# A nanobody at the surface of an Actinoplanes NERD domain-containing protein

Target, a NERD domain-containing protein from Actinoplanes: MPDSRGRWRPFRREATKVRELPSLGPAWHIVDWTPPRDFDEPIADRFLAIGPGGVFSVLVVAHGRTRVLLAGDVIQSEGKRYTYVHEARRSAQEVSRQFSTVIGHNVPVTAVLVLDGDGVISVHGLPKDCLVATGPELDRLLLATGARISAGTAGKLARAARWLPRPGVPPS

Starting nanobody: QVQLQESGGGLVQAGGSLRLSCAASGSISSFNFMTWYRQAPGKQREWVATMFNSGATNYASSVEGRFTLSRDNAKNTVYLQMNSLKPEDTAVYYCNLYTRSGEYWGQGTQVTVSS

The predicted pose of the binder on its target:
């Protein structure tokens, strides 16, 4: 709450180019997933990527020039520990639950955490059930997921995604 | 630099099994993933399966349930266990490693499935 009265950090797409994804073709859809009000720093972006590889819930953490240590599910930076891996997983689970409700059957959603910045990233262990990439690698990682659903199915899911409740918005 | 060596290909009768290996030598960054592709004569190269840095795996629908990826991190090796092989699986199989430092390809290993 105090920093509900504190500083607002504007979300700026031009500050990160992660969602540009130049290697992806027209069968991929990017759906904005940023909450309409406050967002957590240093989270720079949240979006869904939906395409032949499936549905991906992407959480972008902008770390600038700061050094980042990734140790399993823990991210450390400047002496502080962060739970962004867990946040990415939780976001994917919620998107899957909401899609599955609307679609009427299970729609798997893969958690993706992007560490975007120029600072050094030291990796001492990778998390499970969450894909991790840097910004420049994300499009290649998504292509590497293969062709698991049709372009038509991806399009339907992308259109349906526009009507889902955003993360953190209470149900009405 | 990274070098990739595929092995384990050969001639097998339909219904049989083969295990392909892709061994990486050299320095590999922590953000990497390995992909198997295959190319049959006169056809375009097609995606078969990917193992991601997390250990998660994805398979093409034509091989799902028959092919299984595994990894031995101590040997920097990814394996593709290929069961219930069909003549349609006949192809040269290529291993691809994507890393922050570059993309690397093996030379390929021939798999021939006779009817």
């Amino acid at each position: 709450m105090p920093d509900s009265r504190g500083r607002w950090r504007p979300f700026r797409r031009e500050a990160t180019k992660v969602r540009e994804l130049p290697s992806l073709g027209p069968a991929w859809h990017i759906v904005d997933w940023t909450p309409p009000r406050d967002f957590d720093e240093p989270i720079a972006d949240r979006f869904l990527a939906i395409g032949p590889g499936g549905v991906f819930s992407v959480l972008v953490v902008a770390h600038g020039r700061t050094r980042v240590l990734l140790a399993g599910d823990v991210i450390q930076s400047e002496g502080k520990r962060y739970t962004y891996v867990h946040e990415a997983r939780r976001s994917a689970q919620e998107v899957s639950r909401q899609f599955s409700t609307v679609i009427g059957h299970n729609v798997p959603v893969t958690a993706v955490l992007v560490l975007d910045g120029d600072g050094v990233i030291s990796v001492h262990g990778l998390p499970k059930d969450c894909l991790v990439a840097t910004g420049p690698e994300l499009d290649r990682l998504l292509l590497a997921t293969g062709a698991r659903i049709s372009a038509g199915t991806a399009g339907k899911l992308a259109r349906a995604a526009r009507w889902l409740p955003r993360p953190g918005v209470p149900p009405s | 630099q990274v070098q990739l060596q595929e092995s384990g290909g050969g001639l097998v009768q339909a219904g049989g099994s083969l295990r392909l290996s892709c061994a990486a030598s050299g320095s590999i960054s922590s953000f990497n993933f390995m992909t198997w592709y295959r190319q049959a004569p006169g056809k375009q190269r097609e995606w078969v399966a990917t193992m991601f840095n997390s250990g998660a795996t994805n398979y093409a629908s034509s091989v799902e349930g028959r092919f299984t990826l595994s990894r031995d991190n101590a040997k920097n090796t990814v394996y593709l266990q290929m069961n219930s092989l069909k003549p349609e699986d006949t192809a040269v199989y290529y291993c691809n490693l994507y890393t922050r430092s570059g993309e690397y390809w093996g030379q390929g290993t021939q798999v021939t499935v006779s009817s």

Residues are numbered sequentially along each chain, not by an antibody scheme. All structures and binding effects here are computed, not measured.

The target site has two main parts: a hydrophobic strand surface, including I121, V123, L131 and V132, and a helical face, where L141, A144 and T145 lie beside the charged E137 and R140. Loops around L126 and R148 border them.

At the start, the binder's CDR1 places F31 on the strands and F33 on the helix. T50 and F52 of CDR2 meet the helix's end, while Y98 and E103 of CDR3 engage target R140. Each variant is built from, and compared with, the parent, meaning the best design so far.

## The CDR2 edge and the CDR1 aromatics

With S54G, predicted binding improves. This CDR2 serine grazes target P127 and L131, and the glycine just brushes L126 and P127. Glycine allows more backbone shapes, but such faint contacts do not explain the gain. This variant becomes the parent.

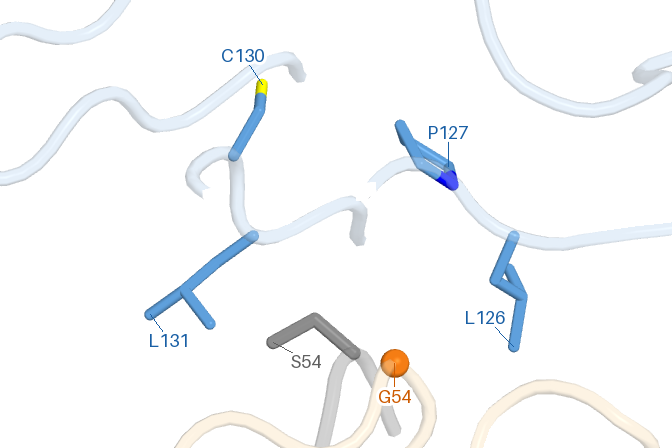
S54G beside target L126, P127 and L131, with the old side chain gray, the new one orange and target residues blue. Dashes in these pictures mark polar contacts in a single prediction; only those that persist from model to model count as bonds in the text.

The F31D+F33L+Y98K variant shows far poorer predicted binding. In the parent, F31 covers target L70, I121, V123, V132 and T134, F33 rests against R140, L141 and A144, and Y98 leans on R140. The variant cannot be placed reliably. Losing these rings while adding charges plausibly spoils the fit, though the blame cannot be divided.

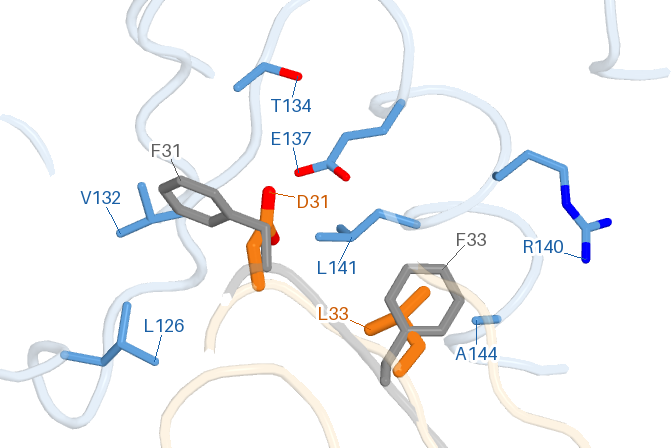
F31D and F33L laid onto the parent's pose, near target V132, T134, R140 and L141.

F31V+T50N is worth a look, because it is predicted to impair binding severely. Valine has less reach across the strands than phenylalanine, and asparagine replaces a threonine that both touches target A144 and hydrogen bonds to its backbone. No dependable pose emerges, and either substitution could be responsible.

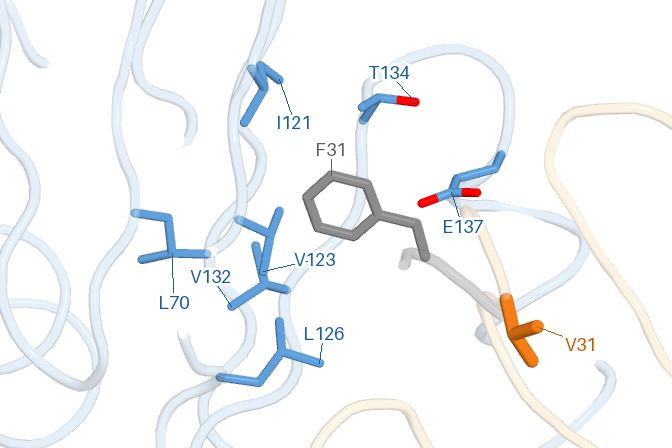
F31V laid onto the parent's pose, near target L70, I121, V123 and V132.

Here is how F31L+F33L fares: it is expected to bind worse. The pose moves, leaving binder L31 only skimming target L126, while binder L33 sits against L131, L141, A144 and T145. Binder N32 gains a hydrogen bond to the target backbone, but F52 loses target L141 and A144. Keeping both positions hydrophobic is apparently not enough, and S54G remains the parent.

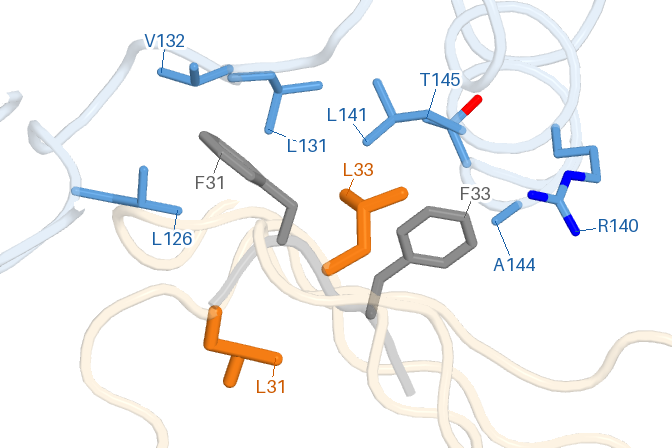
F31L and F33L near target L126, L131, L141 and A144.

## CDR3 and the neighbouring loops

Computed for S101G: essentially unaltered binding. Neither residue holds a steady target contact at this CDR3 position. Binder R100 gains a salt bridge with target E137, to no clear benefit, so the parent stays.

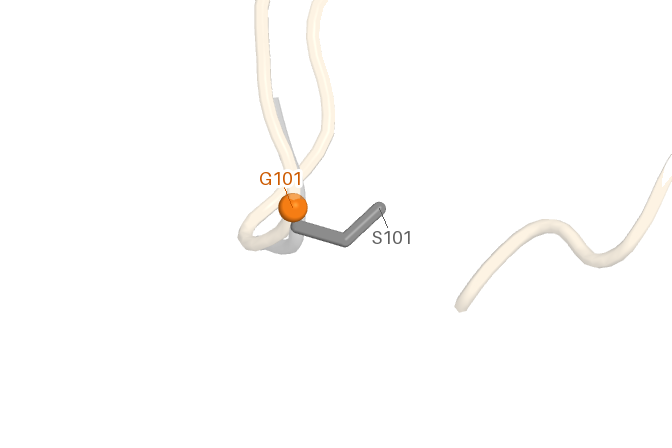
S101G, with no target residue close enough to be drawn.

For S30L+T50N+Y59F, predicted affinity falls far below the parent's. Binder L30 still meets target V123, and F59 remains at the fringe of R148. Binder N50 keeps the hydrogen bond to target A144 but loses the packing. As the pose shifts, binder F31 leaves V123 and F52 leaves L141 and A144, so looser hydrophobic packing may be the combined cost.

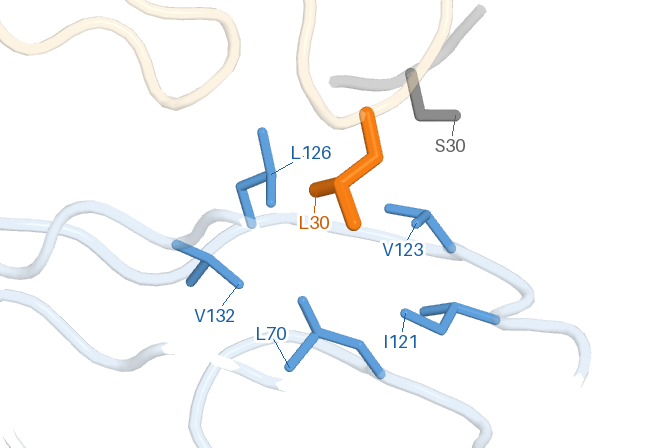
S30L near target I121, V123 and L126.

With Y98R, modelled binding weakens sharply. Arginine lies against target R140 as the tyrosine does, but brings positive charges together. Binder E103 loses its salt bridge with R140, and binder N58 loses target R148. Repulsion in this pose is a likely cause, and the parent is unchanged.

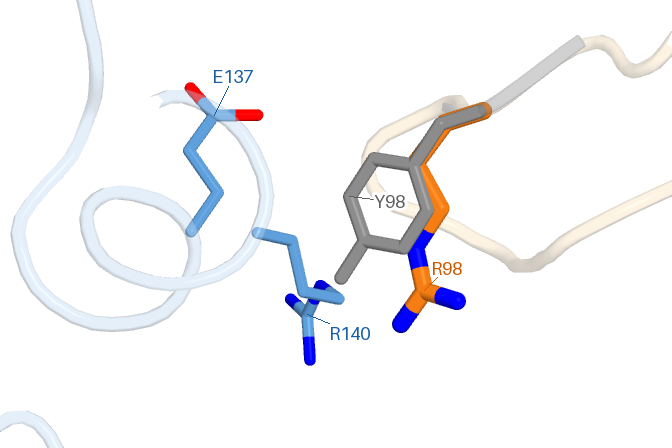
Y98R beside target E137 and R140.

The Y98R+R100L+S101G variant shows better predicted binding. The binder settles into a different pose. Where R100 only grazes target E137, L100 nestles among I121, V123, V132, A133 and T134, while binder F31 gives up I121 and V123. Binder R98 now rests on target L141 instead of R140, and the G101 backbone hydrogen bonds to target E137. In CDR1, N32 and F33 reach target L131, and N32 bonds to the V132 backbone.

Alone, Y98R is harmful and S101G neutral, so a substitution's effect seems to depend on its company and the resulting pose. All three pass into the new parent.

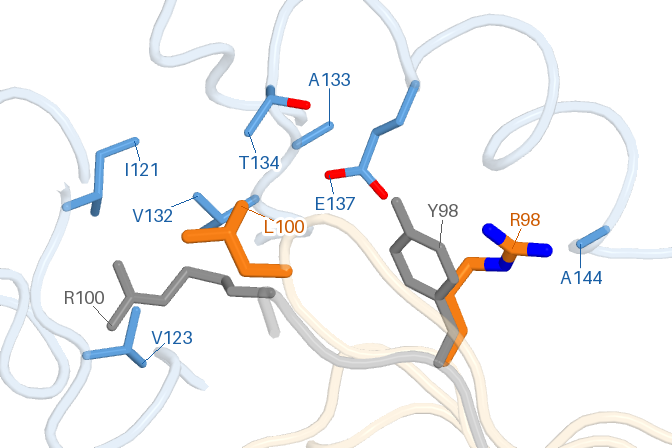
R100L and Y98R near target I121, V123, V132 and A144, with the old binder laid onto the new pose.

S30G+T99I is worth a look, because it is predicted to improve binding. Both positions stay peripheral, with 30 near target L126 and 99 near E137. The new bonds come from binder S29, which reaches the backbones of target V123 and G125. Glycine might let CDR1 approach more closely, but its effect is not separated from that of T99I. Both are carried forward.

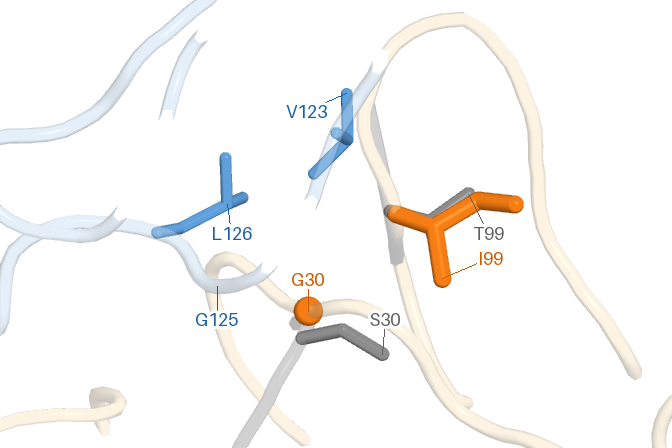
S30G and T99I, shown with target V123, G125 and L126.

Here is how L100R fares: it is expected to bind far worse. Arginine only skims target I121, T134 and E137. The pose shifts, binder F31 returns to the strands, and S29 loses its hydrogen bonds. This reversal isolates position 100 and suggests that leucine anchors the parent's pose on a patch poorly suited to charge. L100 stays.

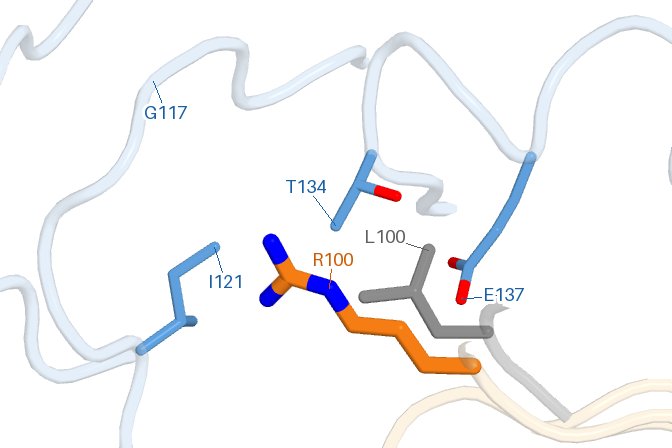
L100R near target I121, T134 and E137, with the old binder laid onto the new pose.

## The helix and the bordering loops

Computed for G30I+N58Q+I99H: much weaker binding. These substitutions add bulk beside target G125 and L126, lengthen the amide that meets R148, and put histidine near E137. Crowding in CDR1 is conceivable, but without a reliable pose the cause stays open.

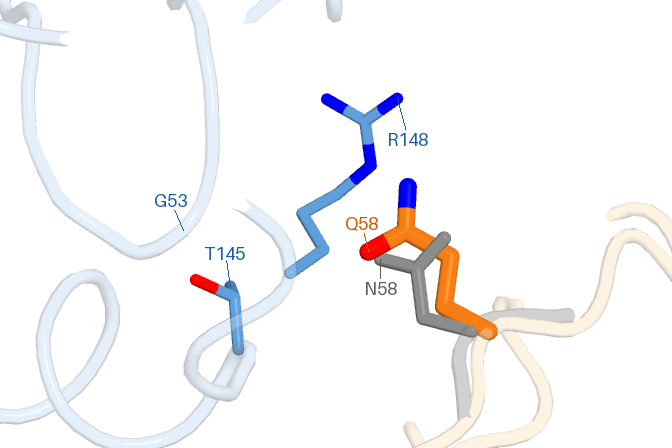
N58Q laid onto the parent's pose, near target T145 and R148.

For N58T+R98Y+G101S, predicted affinity is greatly diminished. Binder T58 still meets target R148, Y98 contacts both R140 and L141, and S101 keeps the backbone bond to E137. Binder L100 loses target T134, while W47 gains R148. These modest changes do not account for so large a drop.

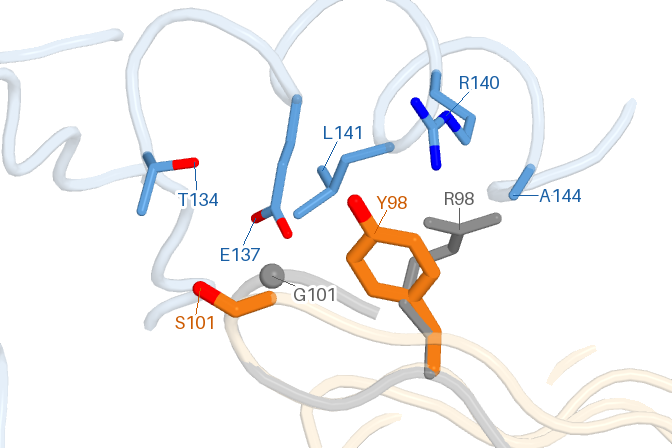
R98Y and G101S near target E137, R140 and L141.

With F33N+N58L+G102A, modelled binding weakens greatly, and the binder's placement becomes uncertain. The parent's F33 covers target L131, L141, A144 and T145, a surface that a small polar asparagine would probably fill poorly. The substitutions beside target R148 and E137 may also contribute.

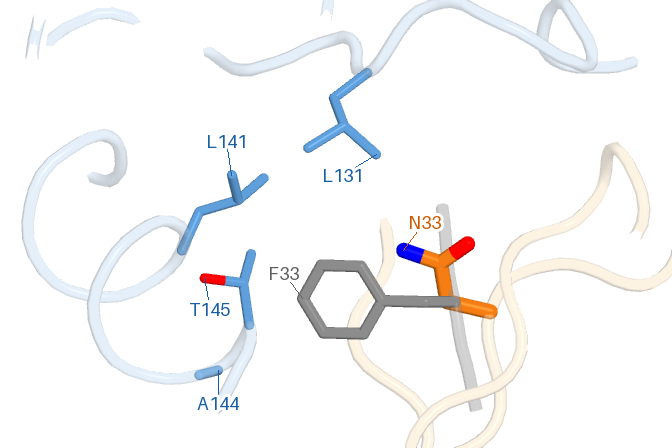
F33N laid onto the parent's pose, near target L131, L141, A144 and T145.

The G54S variant shows roughly unchanged predicted binding. Serine rests against target D129, which glycine only brushes. Binder N53 trades a hydrogen bond to the target's L126 backbone for one to D129, and binder S29 loses its bond with G125. Gains and losses may cancel in this pose, and the parent keeps G54.

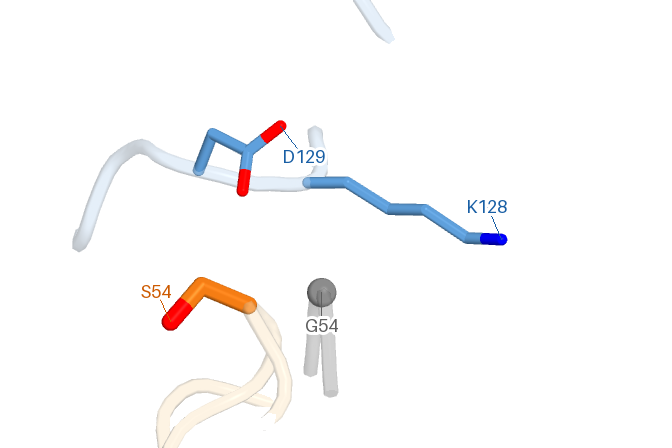
G54S beside target K128 and D129.

## The surface around target L131

F52R is worth a look, because it is predicted to impair binding severely. The CDR2 phenylalanine lies against target L131 and T145. Arginine instead hydrogen bonds to target T110 and comes close to the positive R148. The new bond apparently cannot repay the lost packing and the repulsion, so F52 stays.

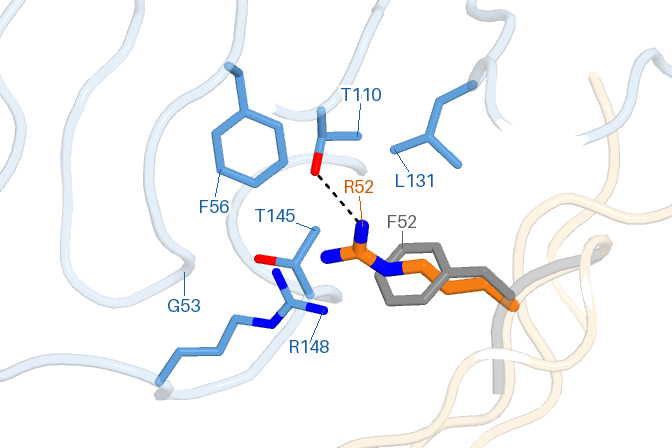
F52R among target T110, L131, T145 and R148.

Here is how F33Y fares: it is expected to bind far worse. Tyrosine keeps target L141 and A144 but loses L131 and T145, and binder R98 ends up near target R140. The added hydroxyl probably fits this largely nonpolar spot poorly and displaces the ring. The parent keeps F33.

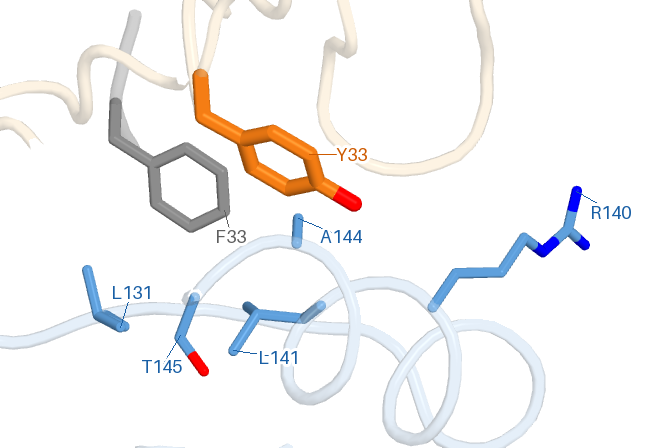
F33Y among target L131, L141, A144 and T145.

Computed for N32K+L100I: much weaker binding, with no trustworthy pose. Lysine replaces an asparagine that touches target L131 and bonds to the V132 backbone. Isoleucine branches closer to the backbone than leucine and may fit the strands differently. Either could matter, and neither is kept.

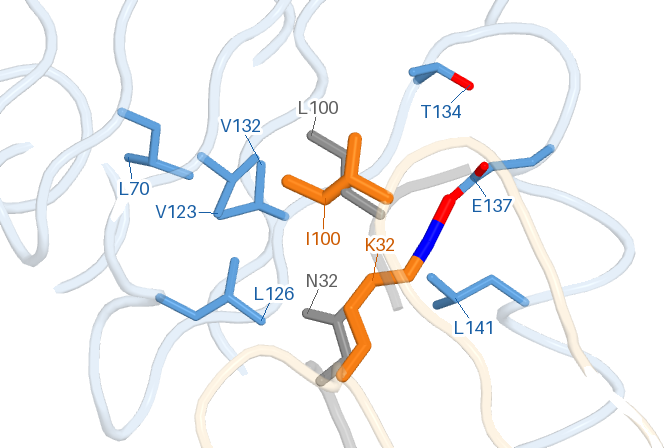
L100I and N32K near target V123, V132, T134 and L141.

## The whole interface

The best design carries S30G+S54G+Y98R+T99I+R100L+S101G. It is predicted to bind far better than the start, with a confidently modelled interface.

Final sequence: QVQLQESGGGLVQAGGSLRLSCAASGSISGFNFMTWYRQAPGKQREWVATMFNGGATNYASSVEGRFTLSRDNAKNTVYLQMNSLKPEDTAVYYCNLRILGGEYWGQGTQVTVSS

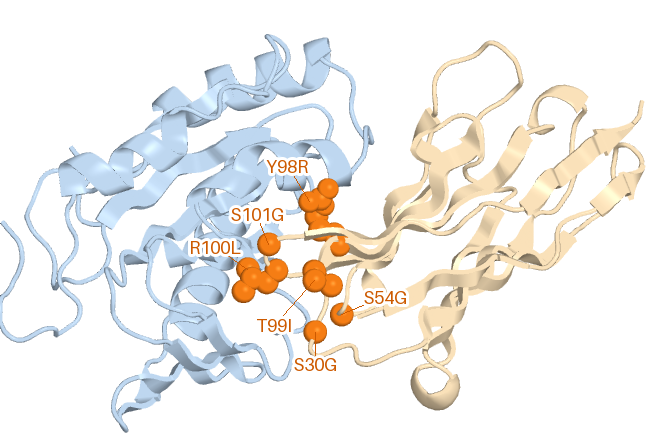
The final complex, with the target pale blue, the binder pale orange and side chains that differ from the start as orange spheres.

The predictions favor a hydrophobic centre on the binder: leucine at 100 on the target's strands, phenylalanine at 33 between L131 and the helix, and phenylalanine at 52 against L131 and T145. Around it, the binder's small polar S29, N32 and N53 hydrogen bond to the target backbone, the G101 backbone meets E137, and W47 and N58 cover the loop from G146 to R148. Binder G30 and I99 are favored as a pair, while 54 accepts glycine or serine in the final pose.

The predictions disfavor arginine at binder positions 52 and 100, and even an added hydroxyl at 33. Positive charge is best kept away from target R140 and R148: arginine at 98 is favored only as part of the CDR3 combination that seats it on target L141.